# Side-chain swaps in a minibinder against a ubiquitin-like domain

The target was a ubiquitin-like domain-containing protein from Nepetoideae.

Target sequence: MASESPADATDDRIRVMMESPTADYYIVLKETSKVEVLMESVRKRWGPEYFTLHHGSQLMESHKKLTAYNVRDGSVIKVSYFAEFP

Starting binder: MSRRYSPEEIAEILARNGLRTAARILLEIMKRAPVPKSREGKHRFTREDLERLKKAKIGVILDPDGIFYIFSPRRGKWFEVDVSKGEIRLLN

Folding the sequences together gives this model.
């Protein structure tokens, strides 16, 4: 599995607000990007801890595209951190 | 309709529900001034706070805006704590 879809649309970049327990920040990416791009931005800033991303009430899965969750320019993604797991 | 509890009151509620160690750590976090670069009352957790909670093995979920959830084994249920509003409720 070396590559993702080869024919994504160009120039469809959006700016997404990441709201987390420790900081708010923006990320600019294609709307056809996978959720994993957002997850990598969280890991880069705060480390490898388990966390979830929500858009509204929808729990986001890493392999799905942002468009699957109706994420648009100006969307807010909420980050929840887990300090201990069951 | 909502009541505002002080950090000390929230910590006591947690302690009475079997979460005394967690209550002590969270009290220190809840009493700290908001991070200056964010909107006041919003980002009450730091990276150091996450490390303390992890080292203490406290089962907690941290949400944005100073909200967290903590599991009470004694009650078999989760508490929801809104730090910014001084609110705590048992979920179910």
């Amino acid at each position: 599995m070396a590559s993702e879809s080869p024919a994504d649309a160009t120039d469809d970049r959006i700016r997404v607000m990441m709201e987390s327990p420790t900081a708010d920040y923006y990320i600019v990416l294609k709307e056809t990007s996978k959720v994993e791009v957002l997850m990598e931005s969280v890991r880069k800033r705060w480390g490898p801890e388990y966390f979830t991303l929500h858009h509204g009430s929808q729990l986001m899965e890493s392999h799905k595209k942002l468009t699957a969750y109706n994420v648009r320019d100006g969307s807010v993604i909420k980050v929840s951190y887990f300090a201990e797991f069951p | 309709m909502s009541r505002r509890y002080s950090p000390e009151e929230i910590a006591e509620i947690l302690a009475r529900n079997g979460l005394r160690t967690a209550a002590r750590i969270l009290l220190e976090i809840m009493k700290r001034a908001p991070v200056p670069k964010s909107r006041e009352g919003k980002h009450r957790f730091t990276r150091e706070d996450l490390e303390r909670l992890k080292k203490a093995k406290i089962g907690v979920i941290l949400d944005p805006d100073g909200i967290f959830y903590i599991f009470s084994p004694r009650r078999g249920k989760w508490f929801e704590v809104d730090v910014s509003k001084g609110e705590i409720r048992l979920l179910n």

All structures and binding outcomes here were predicted by computation, not measured.

## Pro64Phe

The binder bearing Pro64Phe was predicted to fall far short of its parent, the starting design. Pro64, in a binder loop, had rested against target Glu19, Ser20, Lys78 and Val79. The variant could not be placed reliably, suggesting too little room there for an aromatic ring.

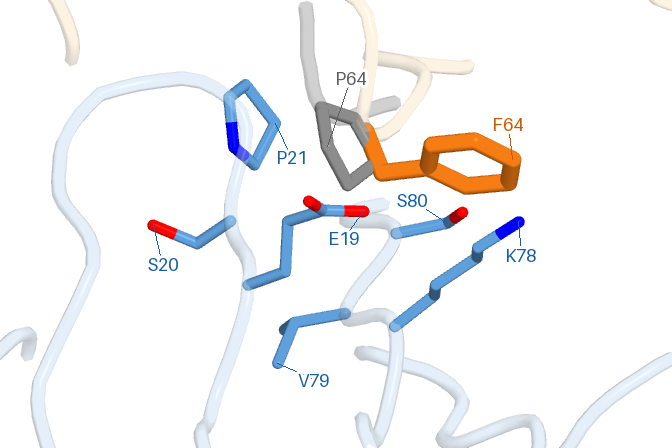
Pro64Phe, with the old side chain gray, the new one orange, and target residues including Glu19, Ser20, Lys78 and Val79 blue. Dashes in these pictures mark polar contacts in a single prediction; only those that persist from model to model count as bonds in the text.

## Asp65Phe

After Asp65Phe, the binder was predicted to bind more loosely than the parent. The swap removed a negative loop charge near target Glu19, yet left no dependable binding geometry. Aspartate may suit these polar surroundings, which include target Lys78, better than a hydrophobic ring.

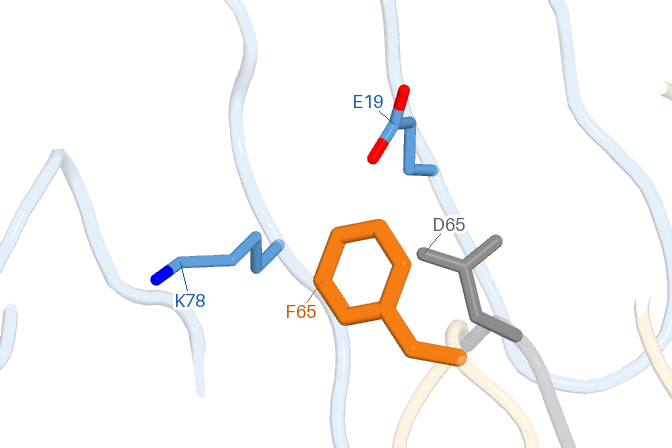
Asp65Phe beside target Glu19 and Lys78.

## Pro64Ala

Assessed Pro64Ala; the binder outperformed the parent in prediction and replaced it. Ala64 stayed against target Glu19 and Ser20 and gained a backbone hydrogen bond with Val79, although binder Asp63 lost its bond to target Ser80. Alanine probably helped by supplying the backbone NH that proline lacks, without phenylalanine's bulk.

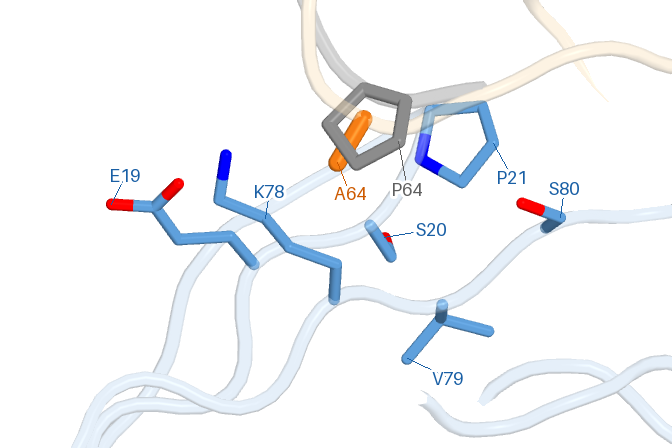
Pro64Ala among target Glu19, Ser20, Val79 and Ser80.

## Arg47Glu/Leu50Phe/Ile58Leu

Tried Arg47Glu/Leu50Phe/Ile58Leu; binding dropped sharply, per model. In the parent's third helix, Arg47 had leaned on target Trp46 and hydrogen-bonded to its backbone, while Leu50 met target Trp46, Tyr81 and Ala83. Binder loop residue Ile58 had only grazed the target. The variant had no reliable placement, and no single swap could be blamed.

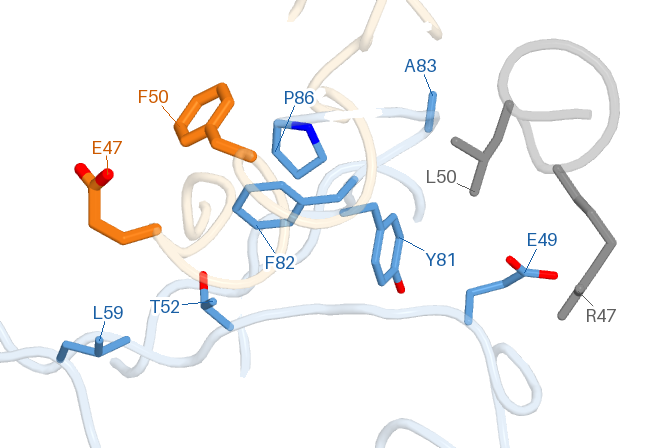
Arg47Glu/Leu50Phe overlaid on the parent's pose, near target Glu49, Tyr81, Phe82 and Ala83.

## Ile58Asp

Judged against the parent, the Ile58Asp variant's predicted hold was far looser. Ile58 had merely brushed target Ala83 and Glu84, so lost contacts hardly explained why no clear complex emerged. Aspartate may have repelled Glu84 or unsettled the binder's loop.

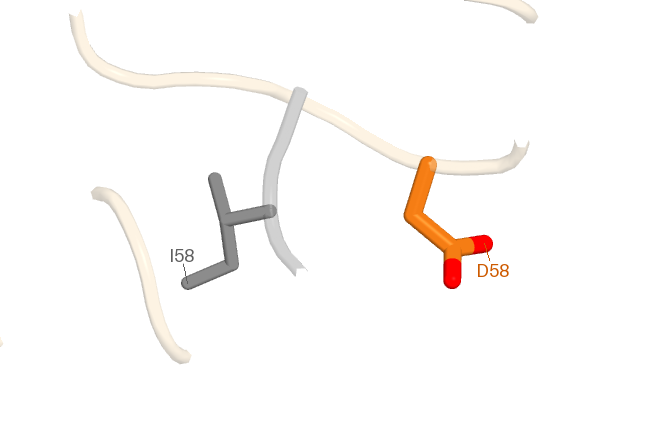
Ile58Asp overlaid on the parent's pose, with no target residue close enough to draw.

## Ile58Val/Ile61Phe/Ala64Glu

For the binder carrying Ile58Val/Ile61Phe/Ala64Glu, modelled association was strongly disfavored relative to the parent. Ile58 had been peripheral, Ile61 in the first strand had lain against target Phe82, and Ala64 had sat beside target Glu19 and Ser20. The new arrangement was uncertain, and this variant alone could not separate the three effects.

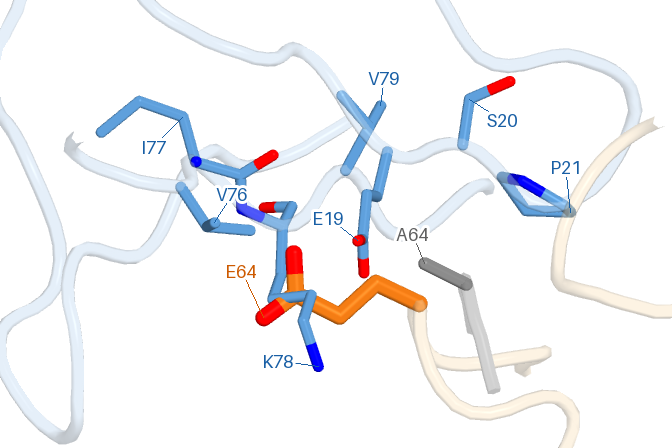
Ala64Glu from the triple variant, overlaid on the parent's pose near target Glu19, Ser20, Lys78 and Val79.

## Ala64Glu

The binder bearing Ala64Glu alone underperformed the parent by a wide predicted margin. Alanine's close fit and backbone bond with target Val79 gave way to an unresolved interface. Glutamate was probably too long, and its charge unwelcome beside target Glu19. This swap could have accounted for the preceding loss, though that did not clear its companions.

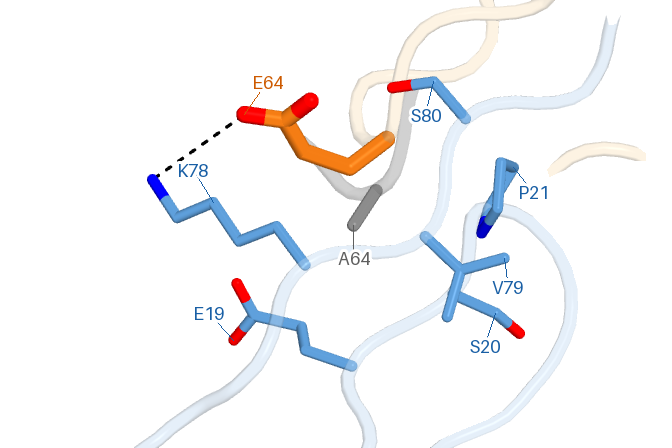
Ala64Glu among target Glu19, Ser20, Lys78 and Val79.

## Leu50Lys/Glu51Tyr/Leu53Gln

After Leu50Lys/Glu51Tyr/Leu53Gln, the binder was expected to bind much more loosely. In the parent's third helix, Leu50 had touched target Trp46, Tyr81 and Ala83, Leu53 had also met Ala83, and Glu51 had lacked a steady partner. No trustworthy complex emerged. Making both leucines polar plausibly spoiled a hydrophobic patch, but none of the swaps was isolated.

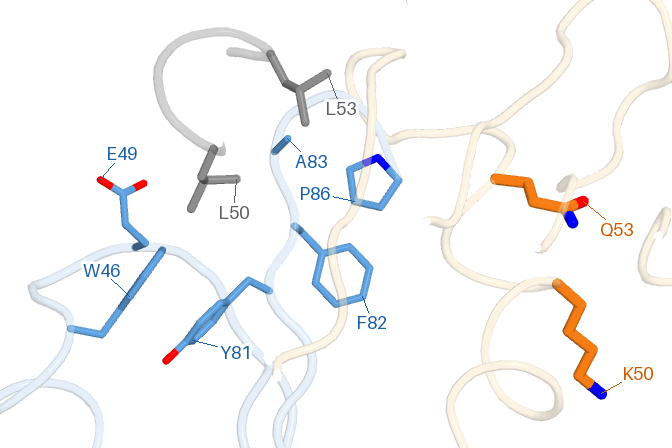
Leu50Lys/Leu53Gln overlaid on the parent's pose, near target Trp46, Tyr81 and Ala83.

## Val60Asn

Assessed Val60Asn; the binder's computed performance fell far below the parent's. Val60, in the first strand, had shared a backbone hydrogen bond with target Ala83, whereas the variant found no settled position. Asparagine has the same backbone groups but favors strands less than β-branched valine, so it may have disturbed the pairing indirectly.

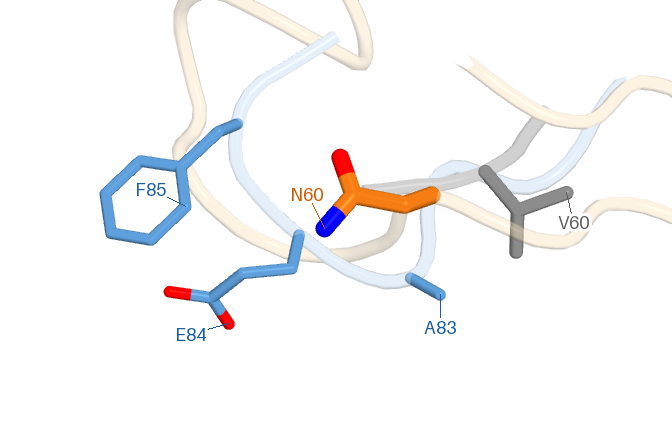
Val60Asn overlaid on the parent's pose, beside target Ala83, Glu84 and Phe85.

## Phe45Glu

Tried Phe45Glu; modelled binding fell steeply from the parent's level. Phe45, in the third helix, had made a backbone hydrogen bond with target Pro21, and the variant could not be positioned with confidence. Since that bond did not involve the ring, phenylalanine may have mattered by supporting the binder's fold.

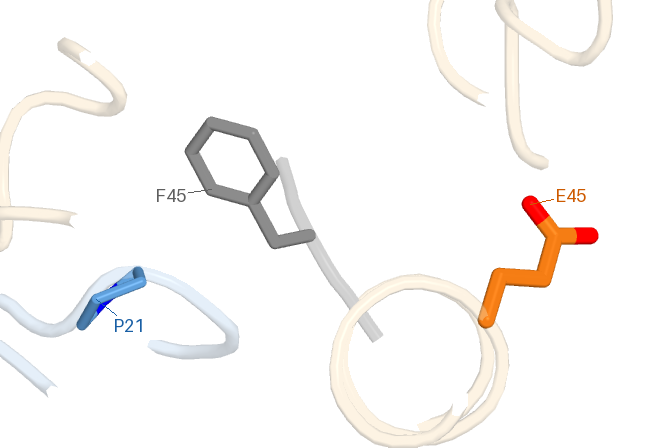
Phe45Glu overlaid on the parent's pose, beside target Pro21.

## Thr46Ala

Judged against the parent, the Thr46Ala variant's predicted hold was firmer, and the swap was carried forward with Pro64Ala. Thr46, in the third helix, had skimmed target Thr22; alanine made no steady contact. Binder Leu50 now reached Thr22, while binder Arg47 lost its contacts with target Trp46. The smaller side chain perhaps let the helix settle differently.

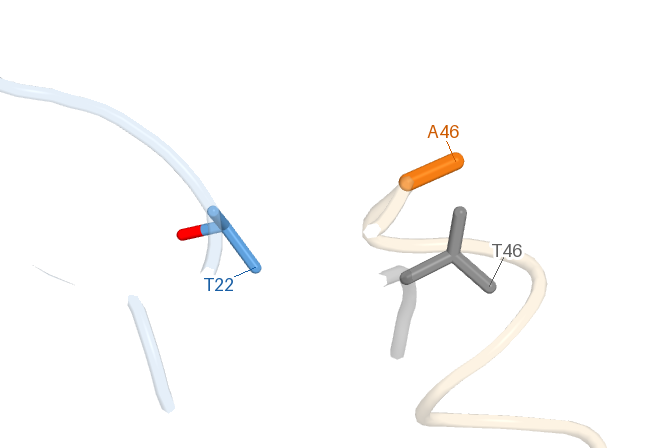
Thr46Ala beside target Thr22.

## Leu50Phe

For the binder carrying Leu50Phe, computed association was heavily disfavored relative to the new parent. Leucine had contacted target Thr22, Trp46 and Tyr81; phenylalanine lay against Glu49, Tyr81, Phe82 and Ala83. Binder Arg47 regained target Trp46, but binder Lys54 stopped resting on target Glu49, and binder Glu51 came near that same acid. The cost may have come from these charges more than from the ring itself.

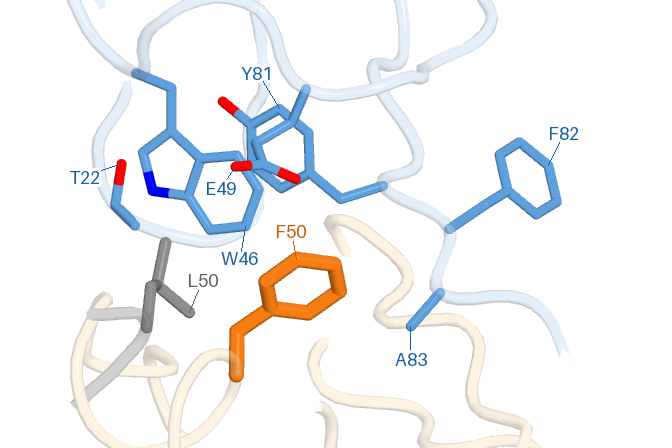
Leu50Phe among target Thr22, Trp46, Glu49, Tyr81, Phe82 and Ala83.

## Met30Ala

The binder bearing Met30Ala was predicted to underperform the parent badly. Met30, in the second helix, had no lasting target contact, so the interface did not explain why the variant lacked a defined placement. Shortening it may have weakened the binder's internal packing.

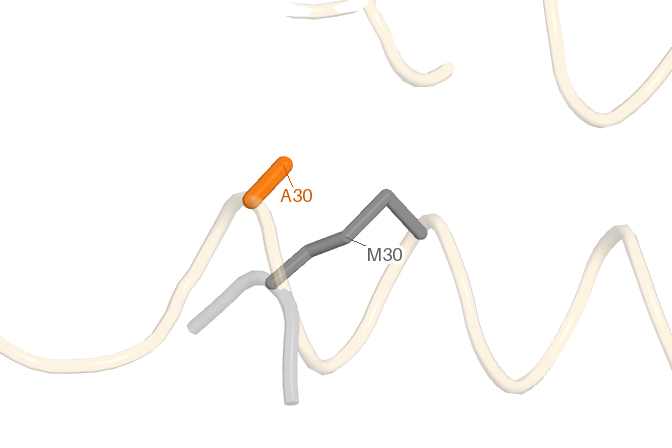
Met30Ala, with no target residue close enough to draw.

## Met30Ala/Leu50Phe/Leu91Val

After Met30Ala/Leu50Phe/Leu91Val, the binder was predicted to bind far more loosely than the parent. Leu50 had engaged the target, whereas Met30 and loop residue Leu91 had no steady partners there. The variant's contacts were unresolved. Two of these swaps had already lost alone, leaving the effect of Leu91Val unknown.

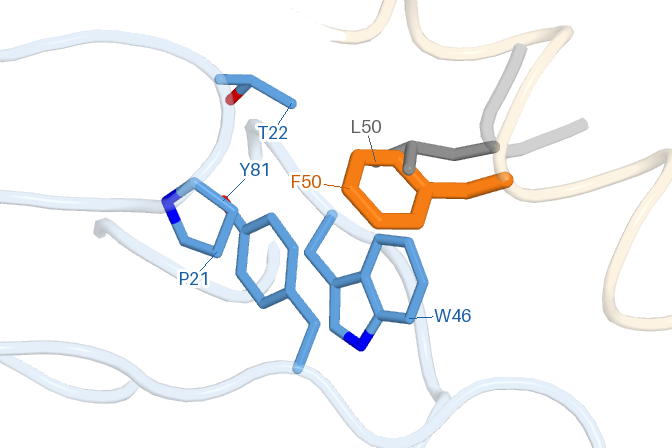
Leu50Phe from the triple variant, overlaid on the parent's pose near target Pro21, Thr22, Trp46 and Tyr81.

## Phe45Ile/Lys54Phe/Ala64Arg

Assessed Phe45Ile/Lys54Phe/Ala64Arg; the binder lagged far behind the parent in prediction. From the third helix, Phe45 had met target Pro21 and Lys54 target Glu49, while Ala64 nestled against target Glu19, Ser20 and Lys78. No reliable complex remained. Crowding by arginine would fit the earlier results at position 64, but either other swap could have contributed.

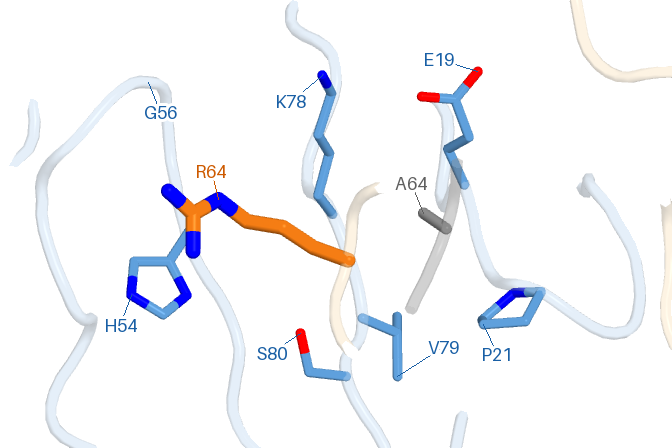
Ala64Arg among target Glu19, Pro21, Lys78, Val79 and Ser80.

## Met1Gly/Gly41Glu/Leu50Phe

Tried Met1Gly/Gly41Glu/Leu50Phe; binding rose far above the parent's, per model, and all three swaps were kept. Phe50 retained target Tyr81 and exchanged Thr22 and Trp46 for Pro48, Phe82 and Ala83, a largely nonpolar surface suited to a ring. Binder Arg39 replaced Arg44 in a salt bridge with target Asp24. Binder His43 gained a hydrogen bond to the target's Ser20 backbone and contact with Pro21, which binder Phe45 released.

Neither the binder's N-terminal residue nor position 41 in its third helix steadily touched the target, before or after. Yet Leu50Phe alone had lost heavily, so one or both companions mattered. Replacing flexible Gly41 may have steadied the helix, but no variant isolated that swap.

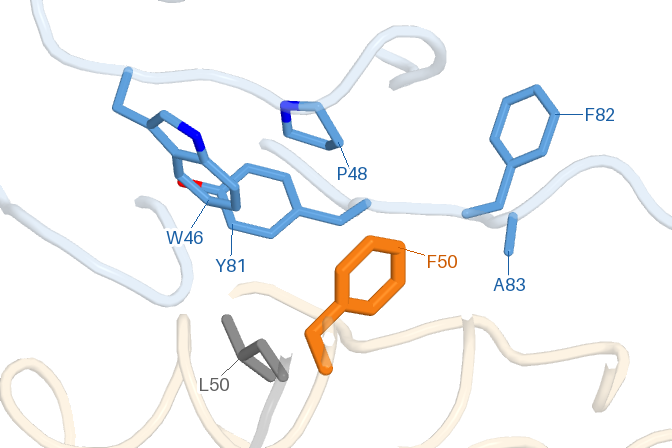
Leu50Phe, with the old binder overlaid on the new pose, among target Trp46, Pro48, Tyr81, Phe82 and Ala83.

## The resulting design and the target's preferences

The best predicted design carried Met1Gly/Gly41Glu/Thr46Ala/Leu50Phe/Pro64Ala and ranked far above the start.

Final binder: GSRRYSPEEIAEILARNGLRTAARILLEIMKRAPVPKSREEKHRFAREDFERLKKAKIGVILDADGIFYIFSPRRGKWFEVDVSKGEIRLLN

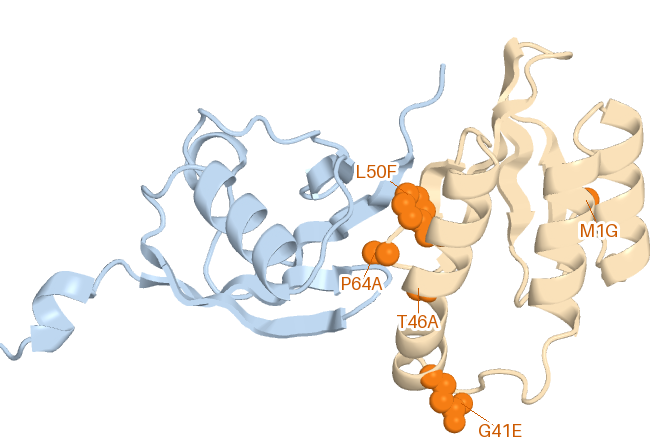
The whole final complex, target pale blue and binder pale orange, with side chains that differ from the start as orange spheres.

The predictions favored a binder that paired with the target's strand, through backbone bonds from binder Val60, Leu62 and Ala64 to target Ala83, Tyr81 and Val79, respectively. Hydrophobic, strand-compatible residues suited positions 60 to 62, with Ile61 against target Phe82. Position 64 did best when small and able to donate a backbone hydrogen bond. Binder Asp65 formed a salt bridge with target Lys78 despite nearby Glu19.

The binder's third helix supplied the rest: positive Arg39 at target Asp24, polar His43 along target Ser20 to Asp24, and small Ala46 on target Pro21. The long side chains of binder Arg47 and Glu51 lay against target Trp46, and that of Lys54 against target Ala83. Position 50 favored a hydrophobic residue, with phenylalanine succeeding only alongside Met1Gly/Gly41Glu.

The predictions argued against bulky or charged residues at binder position 64, phenylalanine at 65, asparagine at 60, and acids at 45 or 58. They also favored keeping Met30, even though it had no steady contact with the target.